# Minibinder changes against a Bacteroides SiaC family protein

The target is a SiaC family regulatory phosphoprotein domain-containing protein from unclassified Bacteroides.

Target sequence: MEILQIPEKNHTPRILLDPGAGIFEFEGISLPEDLFAFYMPVLEWLDAYLAAIRKVENQFSFPAPKVSFKMTYYNSGSVRMLIFILQKLRMIADIQTDTVIDWYYEEEDLHILENGKDLAELTGVTFQFKVLKD

Starting minibinder: MKKSNFPPLSSPEAKELQDAIFEMMEEYIMKDGKVSEEEYEELMDIVEENASEESLEVLARRIRIFKRLVN

Structure prediction before any mutation:
Amino acid sequence: MEILQIPEKNHTPRILLDPGAGIFEFEGISLPEDLFAFYMPVLEWLDAYLAAIRKVENQFSFPAPKVSFKMTYYNSGSVRMLIFILQKLRMIADIQTDTVIDWYYEEEDLHILENGKDLAELTGVTFQFKVLKD
Amino acid sequence: MKKSNFPPLSSPEAKELQDAIFEMMEEYIMKDGKVSEEEYEELMDIVEENASEESLEVLARRIRIFKRLVN
Repeated sequence: MEILQIPEKNHTPRILLDPGAGIFEFEGISLPEDLFAFYMPVLEWLDAYLAAIRKVENQFSFPAPKVSFKMTYYNSGSVRMLIFILQKLRMIADIQTDTVIDWYYEEEDLHILENGKDLAELTGVTFQFKVLKD
Repeated sequence: MKKSNFPPLSSPEAKELQDAIFEMMEEYIMKDGKVSEEEYEELMDIVEENASEESLEVLARRIRIFKRLVN
């Protein structure tokens, strides 16, 4: 599997999906002009990753990912994409049971925390909720 | 402990139903970026007709959360 890297831009987050290192990162602001064009490569990548780890010959080829969400702001359209990203991560965690998924929030922005709680309930993921300290 | 407070779906049948519901949710969103009231009712009807008693409330609640999040 190739690494997926999307650099941070003014209104779109940095995304790193590194299957060899077991590091999945989503960071920054998500206000893409074309929601599906931005997120479709991410969803397709995650589907390919799921297909790869479902094969018995591949189940030890990839370390269980440490996943982090450090999203500081996002619109309702981006929430729709996060739902499906998190559903795929829940399926990954069902196979790679050592998967860790961190959801970061700022203490002054409890909306992101509450949104993370709703997303966890909806998708069935287990988050570790962490406060951004930077 | 900072684990999810929500009970997991324990049976393979309940997990399969949830996965099917999420595939439908994704299809509705990808088609035109919206989920109609009729599509929400379809999701709820499927859960009510197919879920076990032990999973029904969890799945129904998840559909209601989905509706709230995408509005």

All structures and outcomes here come from prediction rather than measurement, and real binding may differ.

## F22I, I29Q and V70P

With F22I, I29Q and V70P, predicted binding is far weaker than for the reference, meaning the best design so far, here the starting one. In the reference, Phe22 of the binder's first helix rests on target Gln87, Leu122 and Thr123, and binder Ile29 on target Phe36, Arg80 and Phe84. Binder Val70, in the third helix, holds target Arg80 through packing and a backbone hydrogen bond. The mutant has no reliable placement. Losing a ring, adding polarity and putting proline in a helix could each contribute.

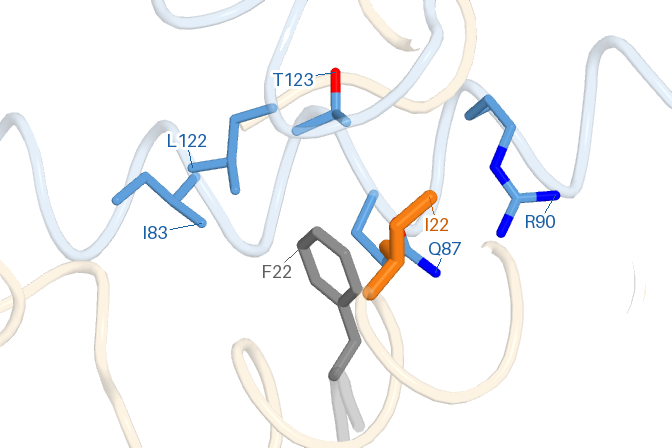
F22I near target Ile83, Gln87, Arg90, Leu122 and Thr123, with the mutant overlaid on the earlier pose, the old side chain gray, the new one orange and target residues blue. Each close-up shows one of several predicted models, with close polar atoms joined by dashes; the discussion ignores those that don't recur across predictions.

## F6L and Q18M

The calculation disfavors the pair F6L and Q18M. Phe6, in the binder's N-terminal loop, normally lies against target Glu121, while binder Gln18 hydrogen-bonds to the backbone of target Thr123. Leucine offers less flat surface and methionine lacks the amide, but the mutant's pose is too uncertain to show which matters.

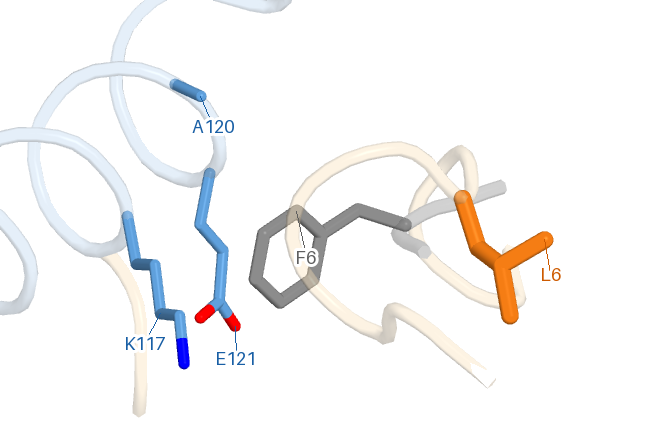
F6L beside target Lys117, Ala120 and Glu121.

## K2S

K2S improves predicted binding and becomes the reference. Neither lysine nor serine at this loop position of the binder makes a lasting contact with the target, so the contacts leave the gain unexplained.

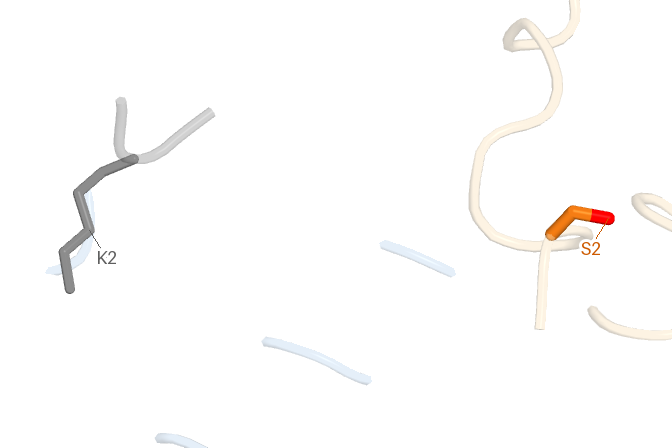
K2S, with the old binder overlaid on the new pose and no target residue near enough to draw.

## K15V, I29A and R61E

The mutant carrying K15V, I29A and R61E ranks worse. Binder Lys15 only grazes target Asp94, so valine gives up little there. Alanine, however, loses the packing of Ile29, and glutamate at binder position 61 turns a salt bridge with target Glu121 into a close meeting of negative charges. The binder shifts: its Leu69 reaches target Val79, but its Gln18 and Asp19 lose their polar links to target Thr123, Gln87 and Arg90. Both the lost bulk and the reversed charge are plausible causes.

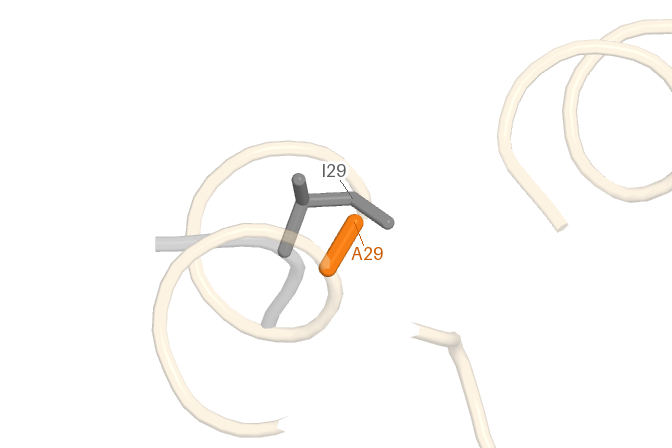
I29A, with the old binder overlaid on the new pose and no target residue within drawing range.

## K15Y and F66Y

Combining K15Y with F66Y makes the modelled interaction much weaker, and no dependable pose emerges. Phe66, in the binder's third helix, sits against target Ile83, Phe84 and Leu122. That nonpolar patch probably has no partner for a tyrosine hydroxyl, although the new ring at binder position 15 may also interfere.

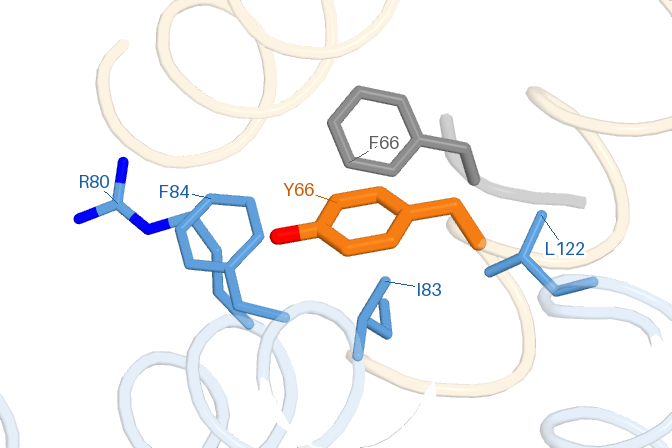
F66Y among target Arg80, Ile83, Phe84 and Leu122.

## E26I and R62L

E26I and R62L together sharply reduce predicted binding. In the reference, binder Glu26 leans on target Phe84 and forms a salt bridge with Lys88. Binder Arg62 hydrogen-bonds to the backbone of target Glu121 and lies along Leu122. The replacements can supply neither polar interaction, which may be why the mutant cannot be placed with confidence.

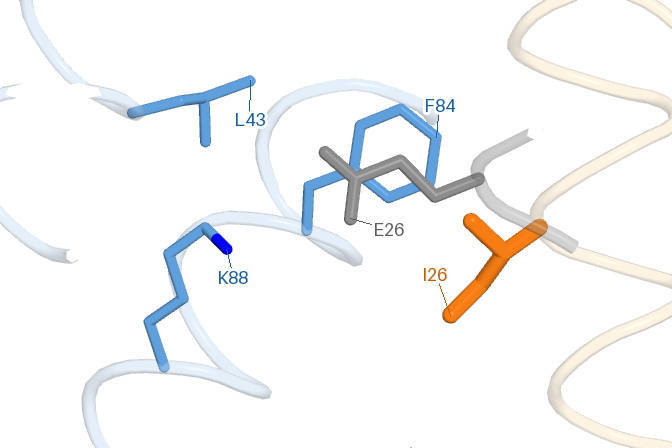
E26I near target Leu43, Phe84 and Lys88.

## I29L, K34L and F66M

A mutant with I29L, K34L and F66M ranks far worse, and its position on the target is uncertain. Binder Lys34 is a loop residue that merely brushes target Arg80, whereas binder Ile29 and Phe66 both press on target Phe84. Their replacements stay hydrophobic, hinting that shape matters here as well as greasiness.

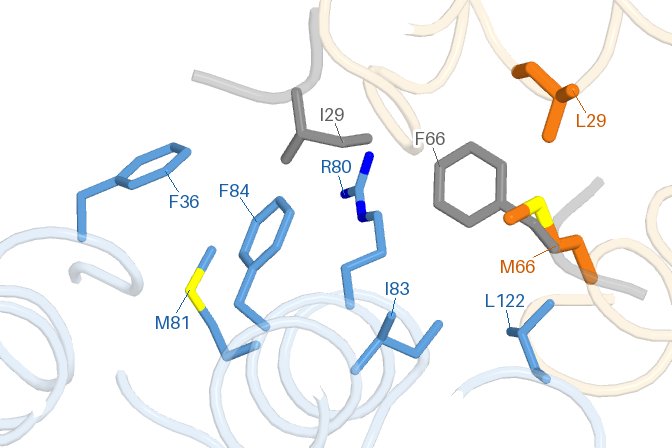
F66M and I29L with target Phe36, Arg80, Met81, Ile83, Phe84 and Leu122.

## M25S and L69M

Predicted binding is much weaker with M25S and L69M. Binder Met25 covers part of target Phe84, which the short serine hardly reaches. At binder position 69, methionine keeps the contact with target Asp118 but trades Ile83 for Leu119. Both changes draw nonpolar surface away from the Ile83 and Phe84 patch, a likely source of the loss.

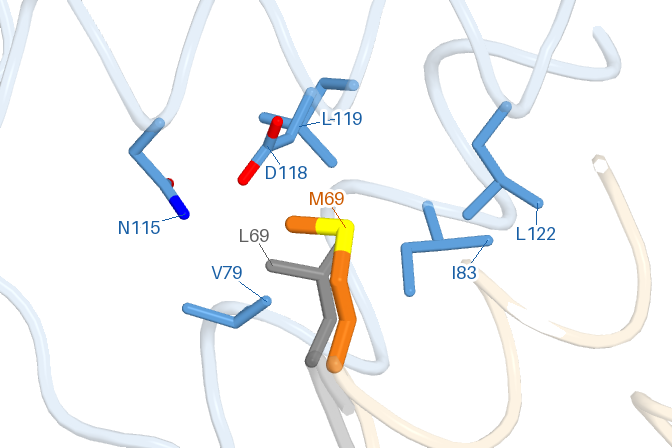
L69M among target Val79, Ile83, Asn115, Asp118, Leu119 and Leu122.

## E26F and F66Y

The pair E26F and F66Y is strongly disfavored by the calculation, with no trustworthy pose. Phenylalanine cannot keep the binder's salt bridge to target Lys88, and tyrosine again brings a hydroxyl to the hydrophobic patch. Both F66Y mutants fare badly, which casts suspicion on that change without isolating it.

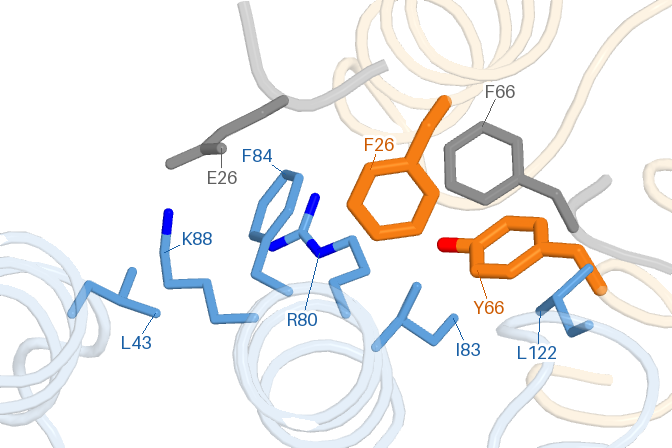
F66Y and E26F with target Leu43, Arg80, Ile83, Phe84, Lys88 and Leu122.

## P8K and M24K

With P8K and M24K the modelled interaction gets stronger, and both changes enter the reference. Binder Pro8 has no steady partner, but Lys8 hydrogen-bonds to target Thr126. Nearby, binder Lys3 now rests on target Gln128, and binder Ser4 forms hydrogen bonds with the backbone of target Phe127. Removing a rigid proline may let the N-terminal loop settle along this edge. Binder position 24 stays out of contact, though an indirect contribution remains possible.

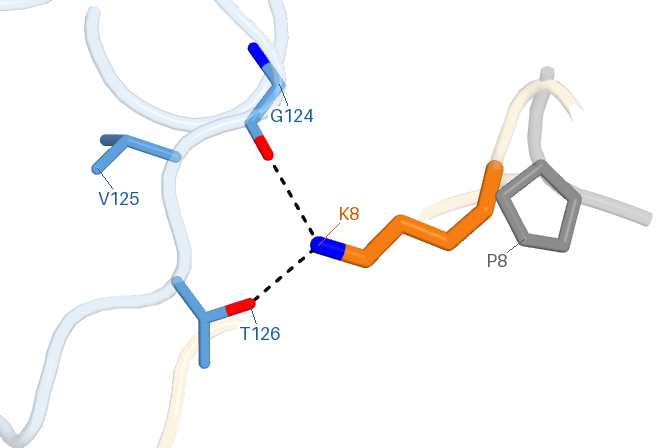
P8K beside target Gly124, Val125 and Thr126.

## I29L and L69R

I29L paired with L69R ranks far worse and yields no convincing placement. In the reference, binder Leu69 nestles among target Val79, Ile83, Asp118 and Leu119. Arginine might seem suited to Asp118, but it would bring charge into mostly nonpolar surroundings. The altered branching at binder position 29 could also be responsible.

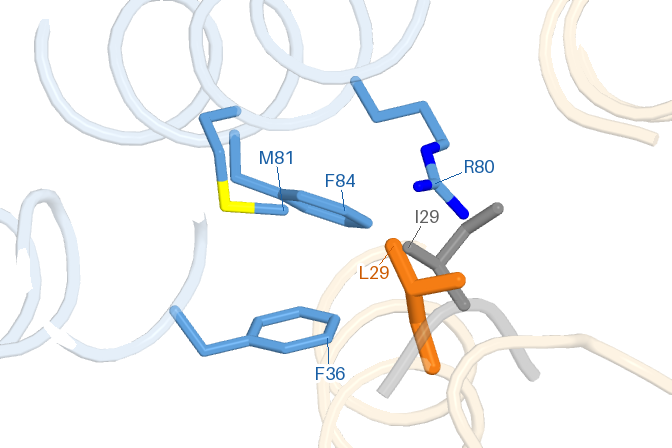
I29L near target Phe36, Arg80, Met81 and Phe84.

## F66L

F66L alone greatly reduces predicted binding. The binder's phenylalanine spans target Ile83 and Leu122, while leucine reaches only Leu122. Elsewhere, binder Phe22 loses target Phe84, binder Arg62 stops packing on target Glu121, and binder Phe6 exchanges target Gly124 for Lys117. This single change ties the loss to position 66, where the ring seems both to fill the patch and to support neighboring contacts.

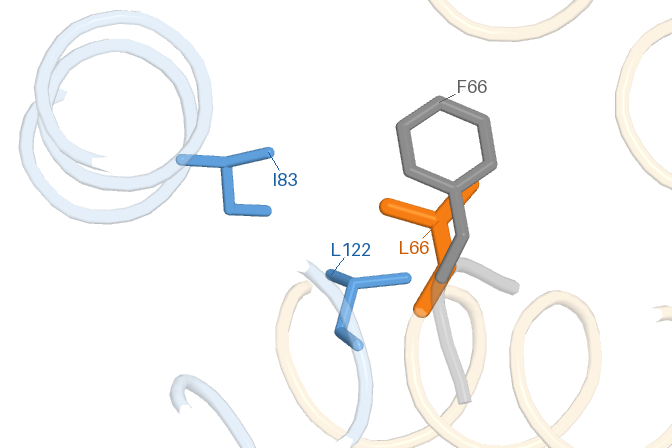
F66L beside target Ile83 and Leu122.

## D19N and V35L

The calculation favors D19N with V35L, and this mutant becomes the reference. Binder Asn19 keeps the hydrogen bond to target Gln87, replaces the salt bridge to Arg90 with a hydrogen bond, and lies against Met91. A neutral amide may suit this partly nonpolar spot, but the credit cannot be separated from binder Leu35, which like valine stays clear of the target. Binder Phe66 gains target Phe84, while binder Arg62, Ile65 and Leu69 give up packing on target Glu121, Asp118 and Val79, respectively.

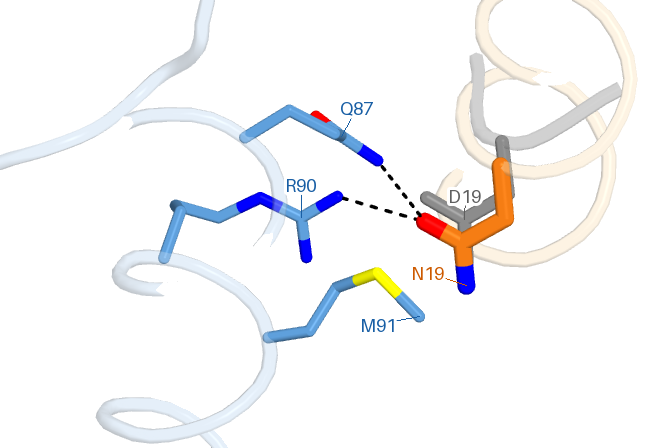
D19N with target Gln87, Arg90 and Met91.

## A20S, L56K and V58I

Predicted binding is stronger with A20S, L56K and V58I, and all are carried forward. None of these helical binder positions steadily touches the target before or after. Binder Arg62 and Ile65 do recover their packing on target Glu121 and Asp118, so the effect may be indirect, perhaps through the seating of the third helix.

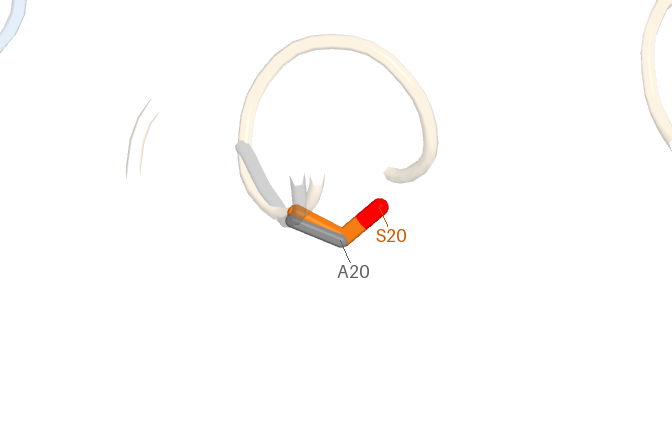
A20S, with no target residue close enough to show.

## F6I, E26S and F66L

Under F6I, E26S and F66L the modelled interaction weakens greatly. Binder Ile6 keeps target Ala120, Glu121 and Gly124 but loses Val125. Binder Ser26 still touches target Phe84, without the bridge to Lys88, and binder Leu66 retains only target Leu122. Binder Phe22 and Met25 also leave target Phe84, and binder Gln18 loses its bond to target Gln87. Since F66L is costly alone, it could account for much of this.

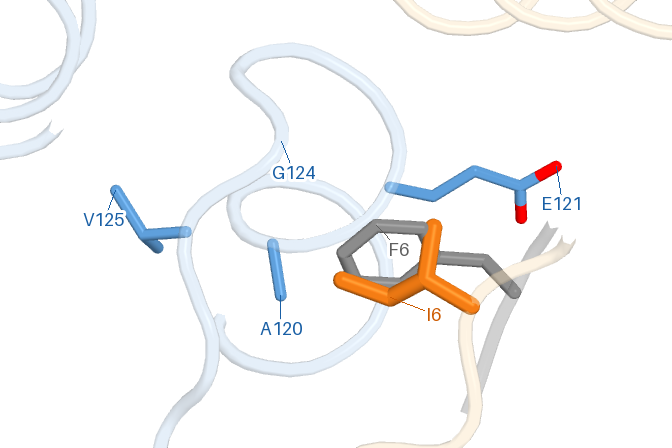
F6I against target Ala120, Glu121, Gly124 and Val125.

## K3R, F6Y and V70F

The combination of K3R, F6Y and V70F ranks far worse. Binder Tyr6 preserves the ring's packing and adds hydrogen bonds to the backbone of target Ala120, Gly124 and Val125, while binder Phe70 keeps valine's hold on target Arg80. However, binder Arg3 leaves target Gln128 and only skims Phe127 and Phe129, and binder Ile29 and Met30 lose target Arg80 and Met81, respectively. These losses do not clearly explain so large a drop, but extra hydrogen bonds evidently do not ensure a better prediction.

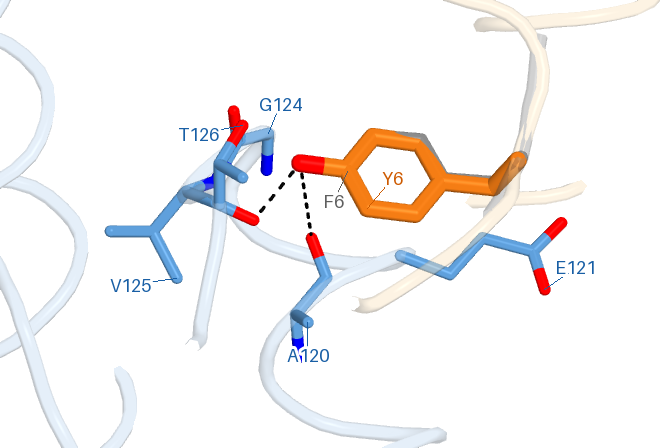
F6Y with target Ala120, Glu121, Gly124, Val125 and Thr126.

## Q18R and E26Y

Q18R and E26Y leave predicted binding about unchanged, so the reference stays. Binder Arg18 gives up hydrogen bonds to target Gln87 and Thr123 and lies against the similarly charged Arg90. Binder Tyr26 keeps target Phe84 but loses the bridge to Lys88. Binder Asn19 and Phe22 also shed contacts, while binder Leu69 gains target Val79 and Leu119. The effects may offset each other, but the original polar links at positions 18 and 26 appear dispensable in this setting.

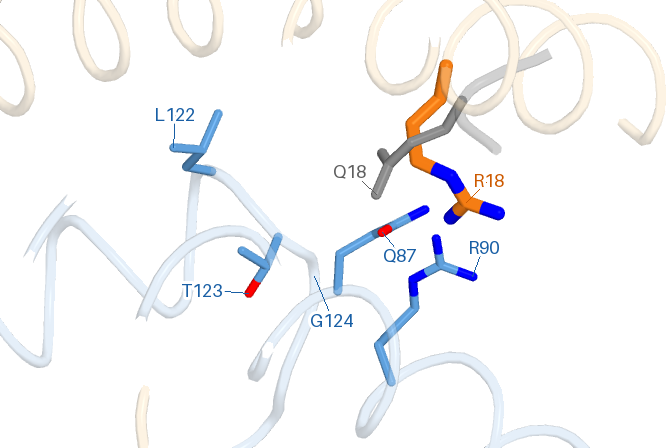
Q18R near target Gln87, Arg90, Leu122, Thr123 and Gly124.

## The resulting design

The best design carries K2S, P8K, D19N, A20S, M24K, V35L, L56K and V58I. It ranks far better than the start, and its interface is predicted with confidence.

Final sequence: MSKSNFPKLSSPEAKELQNSIFEKMEEYIMKDGKLSEEEYEELMDIVEENASEESKEILARRIRIFKRLVN

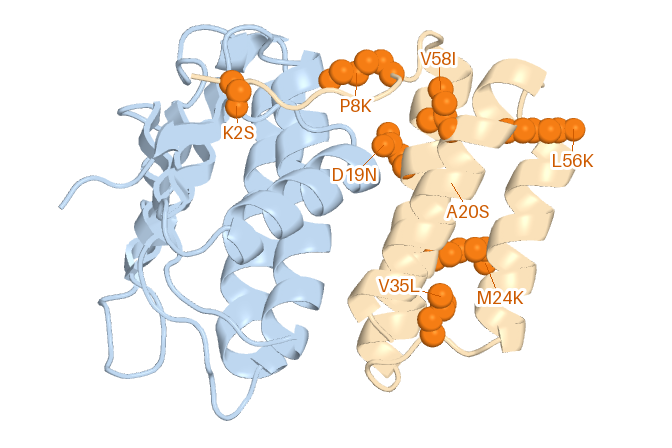
The whole final complex, with the target pale blue, the binder pale orange and side chains that differ from the start as orange spheres.

## What the predictions favor for this target

The predictions favor close hydrophobic cover of target Ile83, Phe84 and Leu122. The firmest evidence is for binder Phe66, where even leucine is strongly disfavored. Binder Phe22, Met25, Ile29 and Leu69 complete the cover, with Met30 extending it to target Phe36, Met40 and Met81. Shrinking, reshaping or adding polarity at 22, 25, 29 or 69 accompanies weaker predicted binding, though always alongside other changes.

Around this core, the favored design sets binder Arg61 and Arg62 against target Glu121, and binder Arg68 against target Asp118. Binder Gly33 and Val70 offer their backbones to target Arg80, and the neutral Asn19 serves target Gln87 and Arg90. Positions 18 and 26 show some latitude.

The calculation also favors an N-terminal loop that follows the target's edge, with binder Ser2 and Ser4 bonded to the backbone of target Phe129 and Phe127, binder Phe6 over target Ala120 and Val125, and binder Lys8 reaching target Thr126. It argues against acidic residues facing Glu121 and against disturbing the hydrophobic core. Every predicted gain leaves those core residues as they are and comes from changes at the rim or away from the interface.